# A minibinder for a Pseudonocardiaceae rRNA adenine methylase

The target is a ribosomal RNA adenine methylase transferase N-terminal domain-containing protein from Pseudonocardiaceae. The binding site lay near the C-terminal end of the sequence shown, where helices and loops present arginines, aromatic side chains and a run of prolines.

Target sequence: MPANGSSHPARKHPKPNPSGVHFLAAPRIADELVRSAAITEADLVVDFGAGHGAITAPLARTGAEILAVERDPEFVRKLRTRLSDARNVRVIPADARTFSLPRKKFAVVASIPYAVSTALMRRLLSPTASALDRAALIVEWGFAKRLSATSPRDLETAWWAARFELRLVRRIPARHFSPAPKVDSAHLTVHRRGKPDKLTDRALWTLLQAAHRTPHAPARTAVAFLGRKPHRLLKANGIDPERAAAAVPPPDWAALARQLAADRSLHWPPLPRALREDRR

Starting design, a 90-residue minibinder: DDDLDDDYTLDNFDELYEKVWQKLMKKFYKKDPKMQVAVQALVFKLFNKIKSDEELRKKYFKKFKENYRLIKKGDKKALLKLKKEVDKDD

Modelled complex:
């Protein structure tokens, strides 16, 4: 569900929206979203919650292979009619939360309803087996701010930020949707950081777990389990040993993890099963 | 059922990690920070000692087997005892 505009504290309870759906009604914003993902003919792109096709239509013009995922049978029919001439678009009647994600490299360009935002991001970003290369998303404003913050609030968002660059591009006022939601939305971009590596991922998870168990403790405390000189190790990697562990930017933990994973004398526990594969 | 083979291989240790150690880490998360730190340090040391040294592997699987039911349940005394033994063999 797209975000609503700024709510006034004195407003009475808003009238129900029986469909619960807010359609992007600003073609320029849809074009900017698609452009921000740099889609080419070689790409496979998923549009989750395609609705009436506000994003699907400009995606079709890129020539990429487009999977327009939509659960509502009425929206599926309207999408197929609107896009009947686009040979590169497949409209798939499915729930975004359970749709089988592509196993080959793919991008996501979508306006994501708030109700499914967290579940979908978990499927896209948490598993190391995820083939997501990049995304351009419209999500709720507050959600985008949390995901793009330099100091993530918890282990899960730290895990995402260490492996993906999550960037808040702009705020999208609620008036650009019909019917308007209660809060504003945001244009958020997601780009995979570096090349996936199994040993680096194990080391990274171990470091992030330590950092986020005692988030206000110094970074030197978080790495003490290594049995090495914590000050020297952290300083060599540009990390202030006295900085609160959870305030260390996740990419800095990722850089340390890459260095530690390259040391063949170190052995790392396996990732939790939920972080290896997309498990519904 | 709760019995462990005396000749546990390195592959069996990864399997044991999923069945025991990951569950303990989750159990203590945000509920007992001191135990979270202790278990992580124990697991990391076990992984590094037993994957690099066959004699230590056999020794620690034996010690682990002797207290397996208590460790699996998350008994803090049993976990700290094992950690103390592992720390002594540096």
């Amino acid at each position: 569900m797209p975000a609503n505009g700024s709510s006034h504290p004195a407003r009475k309870h808003p009238k129900p929206n029986p469909s619960g759906v807010h359609f992007l009604a600003a073609p320029r914003i849809a074009d900017e979203l698609v452009r921000s993902a740099a889609i080419t003919e070689a790409d496979l792109v998923v549009d989750f919650g395609a609705g009436h096709g506000a994003i699907t239509a400009p995606l079709a013009r890129t020539g990429a292979e487009i999977l327009a995922v939509e659960r509502d049978p009425e929206f599926v029919r309207k999408l197929r009619t609107r896009l009947s001439d686009a040979r590169n678009v497949r409209v798939i009647p499915a729930d975004a939360r359970t749709f089988s994600l592509p196993r080959k490299k793919f991008a996501v360009v979508a306006s994501i309803p708030y109700a499914v935002s967290t579940a979908l991001m978990r499927r896209l970003l948490s598993p190391t087996a995820s083939a997501l290369d990049r995304a351009a998303l419209i999500v709720e404003w507050g959600f985008a701010k949390r995901l793009s913050a330099t100091s993530p609030r918890d282990l899960e968002t730290a895990w995402w930020a260490a492996r993906f660059e999550l960037r808040l591009v702009r705020r999208i006022p609620a008036r650009h949707f019909s019917p308007a939601p209660k809060v504003d939305s945001a244009h958020l971009t997601v780009h995979r950081r570096g090349k996936p590596d199994k040993l680096t991922d194990r080391a990274l998870w171990t470091l992030l777990q330590a950092a986020h168990r005692t988030p206000h403790a110094p970074a030197r405390t978080a790495v003490a389990f290594l049995g090495r000189k914590p000050h020297r190790l952290l300083k060599a990697n540009g990390i202030d040993p006295e900085r609160a562990a959870a305030a260390v930017p996740p990419p800095d933990w990722a850089a340390l993890a890459r260095q530690l994973a390259a040391d063949r004398s170190l052995h790392w526990p396996p990732l939790p099963r939920a972080l290896r594969e997309d498990r519904r | 059922d709760d019995d462990l083979d005396d000749d546990y291989t390195l592959d069996n240790f990864d399997e044991l990690y999923e069945k025991v150690w990951q569950k303990l880490m989750k159990k203590f998360y945000k509920k007992d920070p001191k135990m979270q730190v202790a278990v992580q340090a124990l697991v990391f040391k076990l992984f590094n000692k037993i994957k690099s040294d066959e004699e230590l592997r056999k020794k620690y699987f034996k010690k682990f087997k002797e207290n397996y039911r208590l460790i699996k349940k998350g008994d803090k005394k049993a976990l700290l005892k094992l950690k103390k033994e592992v720390d002594k063999d540096d």

All structures and binding effects here are model predictions, and experiments could show something different.

Residues numbered above 200 belong to the target, and all others to the binder. In the starting design, binder helix 1 ran from the target's P269 and P270 to R213, with E18 forming salt bridges to R273 and R276. Helix 2 placed F44 against F225, L226 and W268, while F47, N48 and K51 gathered around H267. Each variant was made from, and compared with, the best design so far, called the reference.

## R213 and the aromatic patch

Once M25E was made in helix 1, the predicted interaction with the target was strengthened. M25 had only grazed Q209 and R213, and E25 merely brushed Q209. Elsewhere, D14 began to pack on P270. An acid is a reasonable neighbour for an arginine-rich surface, but no salt bridge appeared at position 25, so the contacts explained little of the gain. M25E was carried forward.

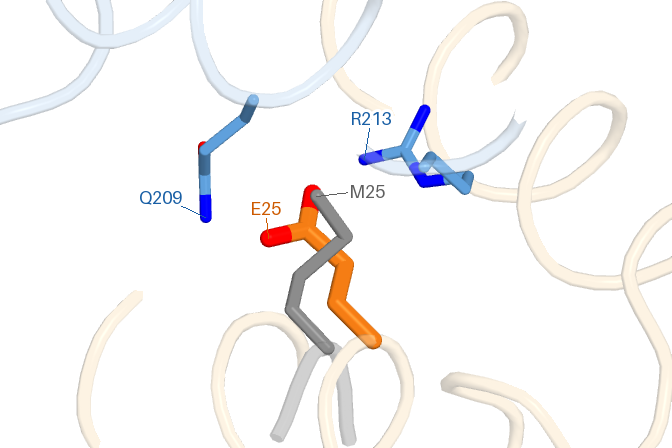
M25E beside Q209 and R213, with the old side chain in gray, the new one in orange and target residues in blue. Throughout, dashed lines are the polar contacts of just the one model drawn; the text goes by what most predictions agree on, which may be fewer bonds.

Taken together, Q22M, F44H and F47L gave a variant expected to bind far less tightly than the reference. Q22 had been in marginal contact with P272, whereas F44 had rested on F225, L226 and W268, and F47 on the stretch from H267 to P270. The variant could not be placed reliably on the target. Exchanging both phenylalanines, one for a polar ring and one for a smaller aliphatic group, plausibly eroded the hydrophobic centre, though no single mutation could be blamed. The reference was kept.

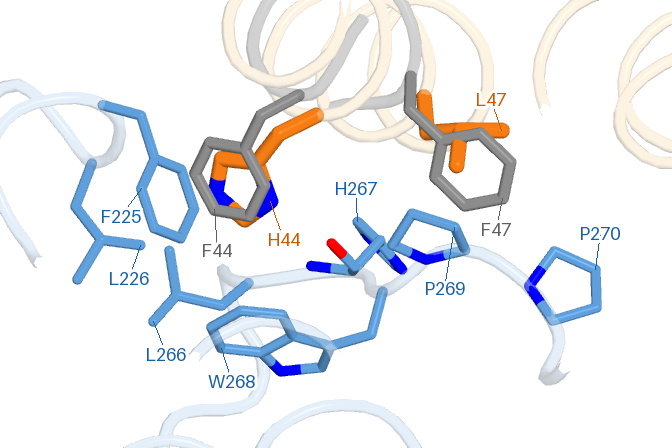
F44H and F47L with target residues F225, L226 and L266 through P270.

Under E18K, E25M and Q36L, the modelled interface became much weaker. E18 had paired with R273 and R276, E25 had brushed Q209, and Q36 in helix 2 had leaned on R213. No dependable binding arrangement emerged. Lysine at position 18 would face the arginines with a like charge, and E25M undid the earlier gain, so there was more than one possible cause. The mutations were discarded.

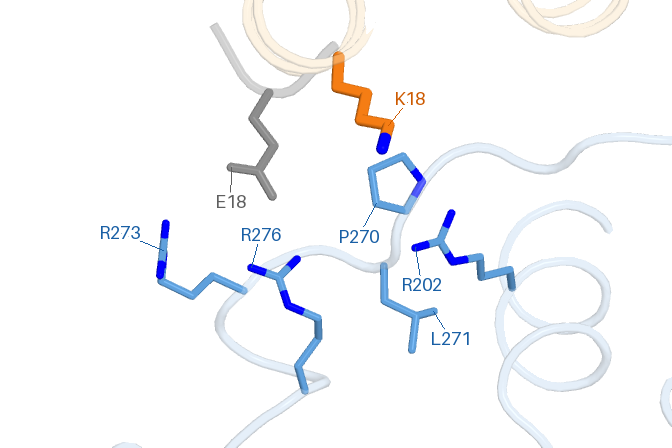
E18K laid onto the earlier design's pose, with R202, P270, L271, R273 and R276.

The computed verdict on Y29A was improved binding. The tyrosine in helix 1 had made only glancing contact with H212 and R213, while the much smaller alanine packed on R213. Y17 gained a hydrogen bond to the H267 backbone and packing on H267 and W268. In exchange, E18 lost its salt bridge to R273, Q40 its hydrogen bond to the T206 backbone, and F47 its contact with H267. Removing the ring may have let the helix settle differently. This variant became the reference.

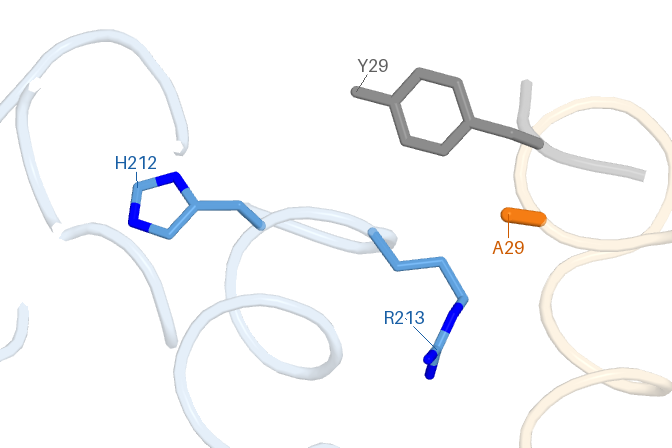
Y29A next to H212 and R213.

## Helix 1 from R202 to R213

The D14E variant was dropped, with far worse predicted binding. Both aspartate and glutamate formed a salt bridge with R202 and packed on P270, so the local contacts did not account for the result. E18 regained R273 and F47 picked up P269, but Y17 lost its hold on H267 and W268. In this background, the extra methylene may have altered how helix 1 sat.

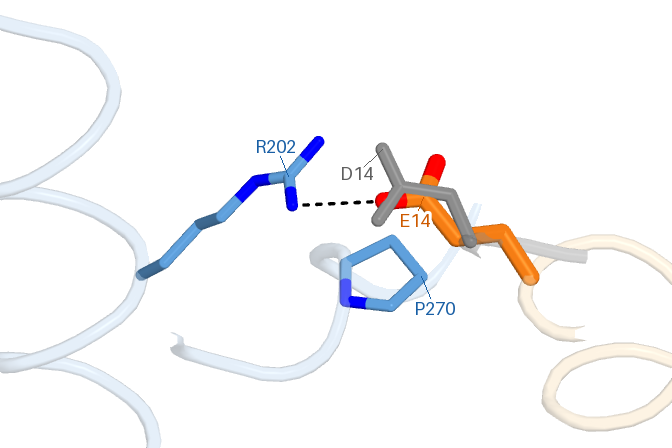
D14E with R202 and P270.

Once E18L, E25Y and N48L were made, the predicted interaction was severely undermined. In the reference, E18 had packed on P270 and paired with R276, E25 had packed on Q209 and paired with R213, and N48 had lain against H267, hydrogen bonding to its backbone. None of the replacements could reproduce those salt bridges or the amide's hydrogen bond, and the variant had no well-defined position on the target. The individual effects could not be separated, and the reference stood.

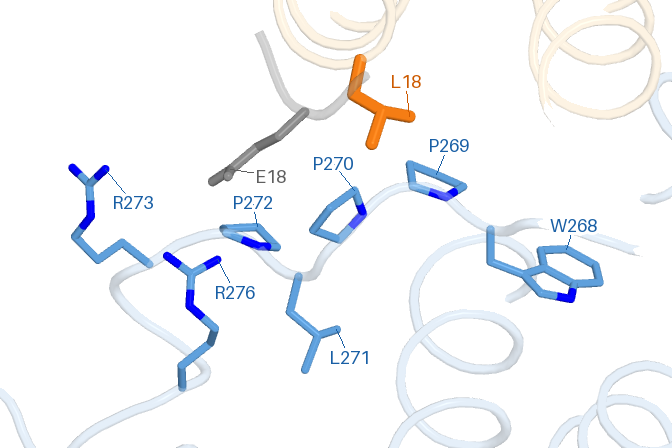
E18L laid onto the earlier design's pose, with W268 through R273 and R276.

Taken as a set, D14E, A29L and Q36Y were expected to bind much less tightly than the reference. E14 kept the R202 salt bridge but left P270, and L29 packed on R213 as alanine had. Q36 had also packed on R213, whereas Y36 only skimmed it and Q209. At Q209, E25 traded packing for a hydrogen bond and W21 lost its own, while Q22 came off P272. D14E had already been costly by itself, so this variant said little about the other mutations. It was not kept.

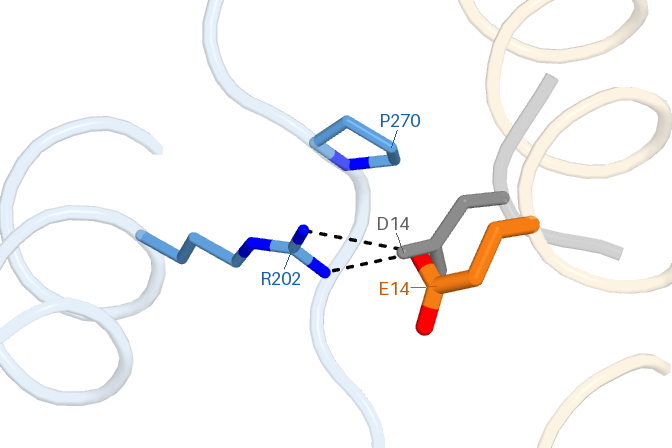
D14E shown against R202 and P270.

## Helix 2 against F225 and H267

Under F47M and K51M, the modelled interface became neither appreciably stronger nor weaker. In this reference F47 had no persistent target contact, and neither did M47. M51 packed on H267 as lysine had, suggesting that the contact relied on the hydrocarbon chain more than the charge. W21 exchanged its Q209 hydrogen bond for packing on F225, which Q40 stopped touching. The reference was unchanged.

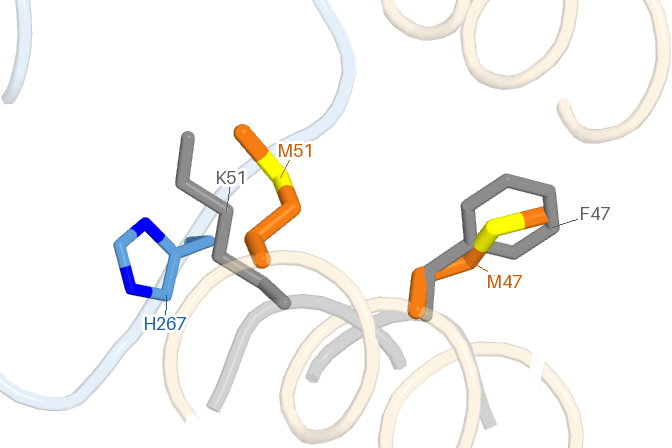
K51M and F47M near H267.

The computed verdict on F44Y was greatly reduced binding. F44 had nestled among F225, L226, L266 and W268. Tyrosine kept the rest of this packing but lost L266, and Y17 no longer packed on H267. The only chemical addition was a hydroxyl, which probably fitted poorly in a nonpolar recess where it found no hydrogen-bond partner on the target. Phenylalanine was retained.

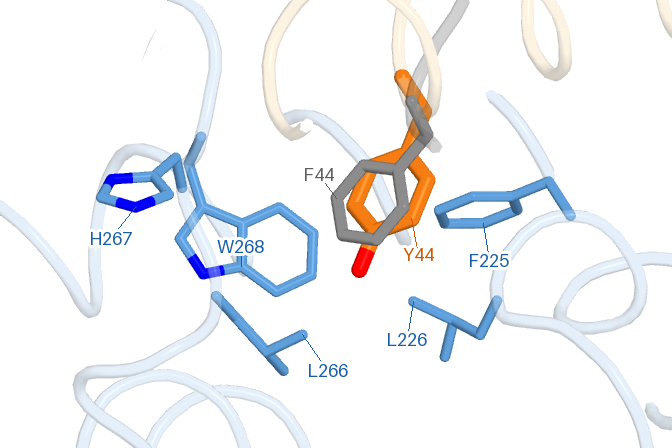
F44Y among F225, L226, L266, H267 and W268.

The N48H variant was dropped, as its predicted binding was much worse. Histidine still packed on H267 but lacked asparagine's hydrogen bond to that residue's backbone. Y17 also withdrew from H267 and W268. New contacts from E25 to R213 and from Q40 to T206 and A210 did not compensate. The compact amide seemed to reach the loop backbone with a geometry that the ring could not match.

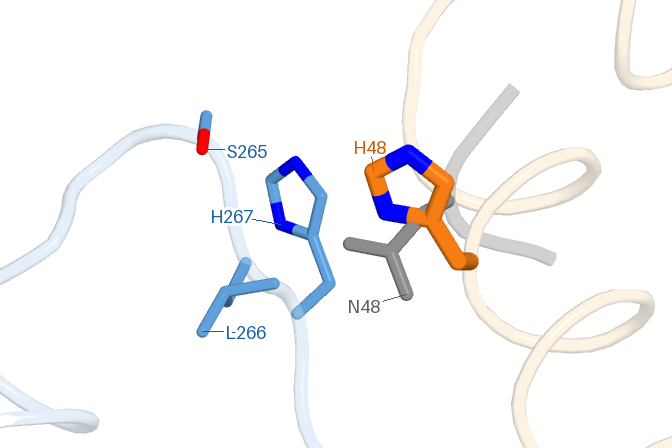
N48H alongside S265, L266 and H267.

## Position 29 and the helix faces

Once E18Y, A29K and A41D were made, the predicted interaction was badly undermined. Y18 packed on P269 and P270 but gave up the glutamate's salt bridge to R276. K29 had no lasting contact where alanine had touched R213, and D41 in helix 2 barely reached F225, on which alanine had packed. The binder shifted: D14 left R202 and P270 and Y17 lost its backbone hydrogen bond, while E25 bonded to Q209 and F47 met H267 and W268. Lysine beside an arginine and an acid beside a phenylalanine were both plausible liabilities. None of the mutations was adopted.

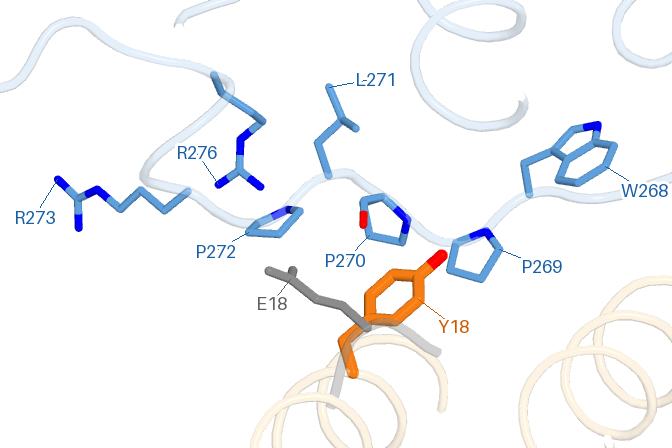
E18Y with W268 through R273 and R276.

Taken alone, A29M gave a variant expected to bind less tightly than the reference. Methionine packed on R213, as alanine did, and added no new partner. F47 gained packing on H267, W268 and P269, while Y17 lost its contacts with H267 and W268. The contacts offered no clear reason why this exchange came out unfavourably. Alanine stayed.

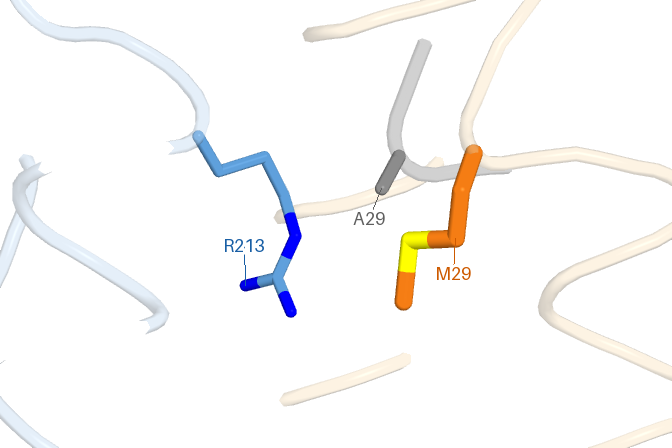
A29M beside R213.

Under A29L and V43M, the modelled interface became stronger. L29 continued the packing on R213, and position 43 in helix 2 had no consistent target contact as either valine or methionine. F44 added P269, and F47 packed on H267 and W268. Y17 lost the same contacts as in several weaker variants, so those contacts were evidently not essential. Branched leucine may suit the aliphatic part of R213 better than flexible methionine, or M43 may have acted indirectly. Neither mutation was isolated, and both entered the reference.

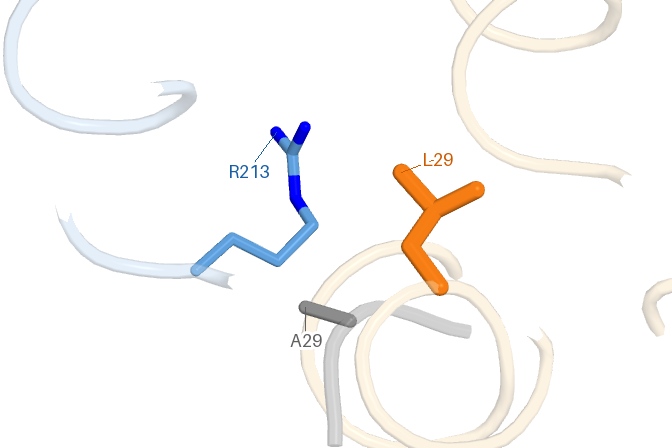
A29L beside R213.

## The proline-rich loop and its flanking arginines

The computed verdict on D14Y with E18P was sharply reduced binding. D14 had packed on P270, and E18 had packed on P272, hydrogen bonded to the R273 backbone and paired with R276. Both replacements only grazed P270. W21 moved from Q209 to R213, V37 left A224, and F44 left P269. The variant removed acids from a basic surface and put a proline, which lacks a backbone NH, inside helix 1. Either could have contributed, and the reference was kept.

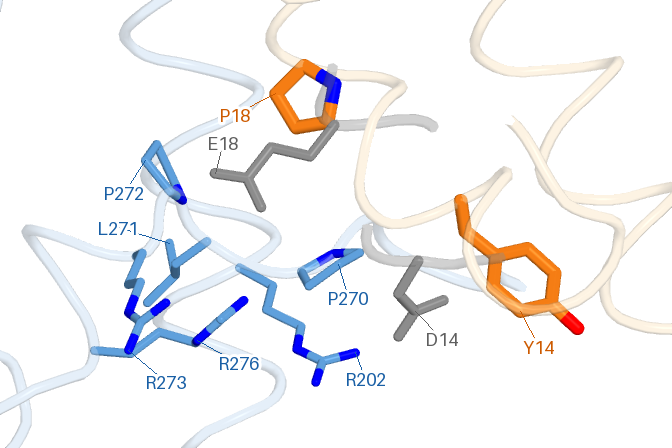
E18P and D14Y with R202, P270 through R273, and R276.

The variant combining D14E, E18L and W21D was a keeper, with better predicted binding. D14 had only packed on P270 in this reference, and E14 added a salt bridge to R202. L18 gave up the polar contacts with R273 and R276 but lay across P270, L271 and P272, a nonpolar surface suited to leucine. D21, also in helix 1, kept the tryptophan's hydrogen bond to Q209 and added a salt bridge to R213. These changes apparently outweighed the loss of packing by Q36 on R213, V37 on A224 and Q40 on F225. D14E and E18L had each appeared in much weaker variants, so their value seemed to depend on the surrounding residues.

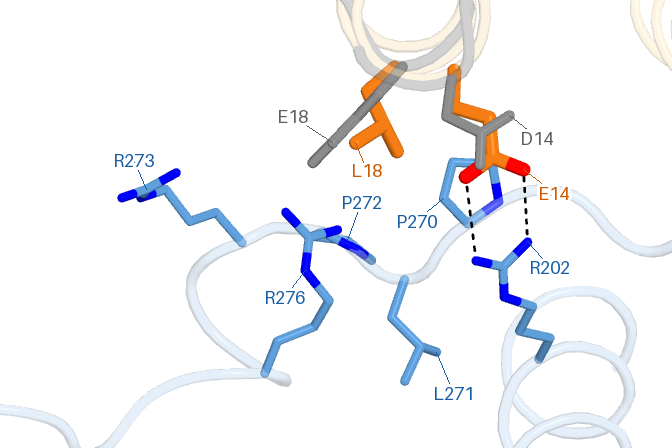
E18L and D14E with R202, P270 through R273, and R276.

Once the reversion E14D was made, the predicted interaction was weakened. Aspartate still packed on P270 but lost the R202 salt bridge. L18 slipped off L271 and P272, and D21 lost its hydrogen bond to Q209, although Q36 and Q40 regained their packing. This isolated a benefit of glutamate in the new background, opposite to its earlier effect. Its extra reach probably helped here, whereas aspartate had already reached R202 in the earlier arrangement. E14 was retained.

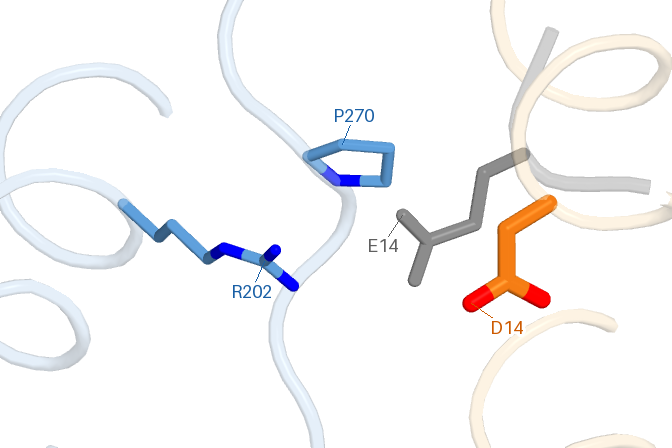
E14D with R202 and P270.

Taken alone, F47K gave a variant expected to bind far less tightly than the reference. F47 had by now been lying across H267, W268, P269 and P270, and with lysine the binder found no convincing placement. A flexible, charged chain was probably a poor substitute on this surface of rings. Uncharged methionine had been tolerated, though in a design where position 47 was not engaged. Phenylalanine stayed.

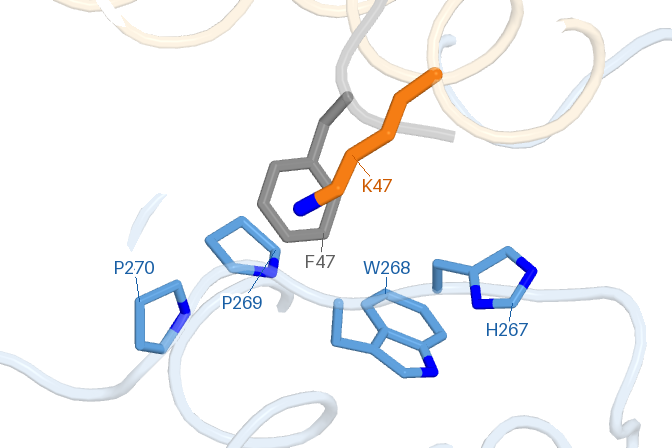
F47K with H267, W268, P269 and P270.

## The assembled interface

The best design overall came from the variant combining D14E, E18L and W21D. Relative to the start, it carried those mutations along with M25E, Y29L and V43M. Its predicted binding was far better than that of the starting design, and its interface was modelled with confidence.

Final design: DDDLDDDYTLDNFEELYLKVDQKLEKKFLKKDPKMQVAVQALMFKLFNKIKSDEELRKKYFKKFKENYRLIKKGDKKALLKLKKEVDKDD

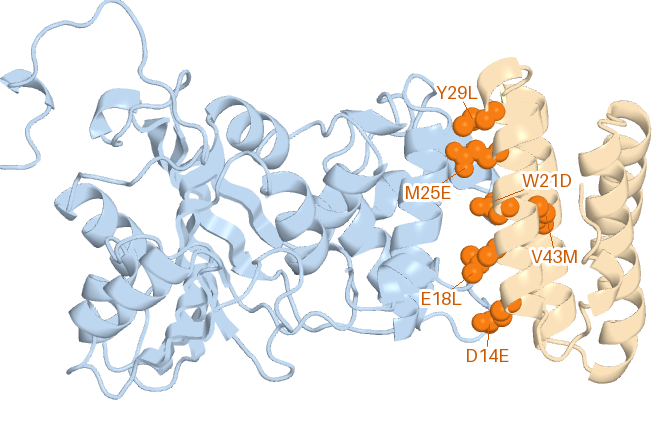
The whole final complex, with the target in pale blue, the binder in pale orange and the side chains that differ from the start as orange spheres.

## What the target wants

The predictions favoured a nonpolar centre on binder helix 2, with F44 against the target's F225, L226, W268 and P269, and F47 across H267 through P270. Beside them, small A41 packed on F225 and the N48 amide bonded to the H267 backbone. Position 51 appeared to need only a chain that could lie on H267.

On helix 1, the predictions favoured acids facing the target's arginines: E14 at R202, and D21 and E25 at R213, which also took a hydrogen bond from helix 2's Q40. Y17 and L18 covered the proline-rich loop. Position 29 did better with alanine than with tyrosine or methionine, and leucine was favoured when paired with M43.

The clearest things to avoid, by these predictions, were a hydroxyl on the ring at position 44, lysine at 47 and histidine at 48. Lysine near the arginines, proline at 18 and an acid at 41 were suspect, but appeared only in combinations. The preferred acid length at position 14 reversed as the design changed, so it is best judged together with its neighbours.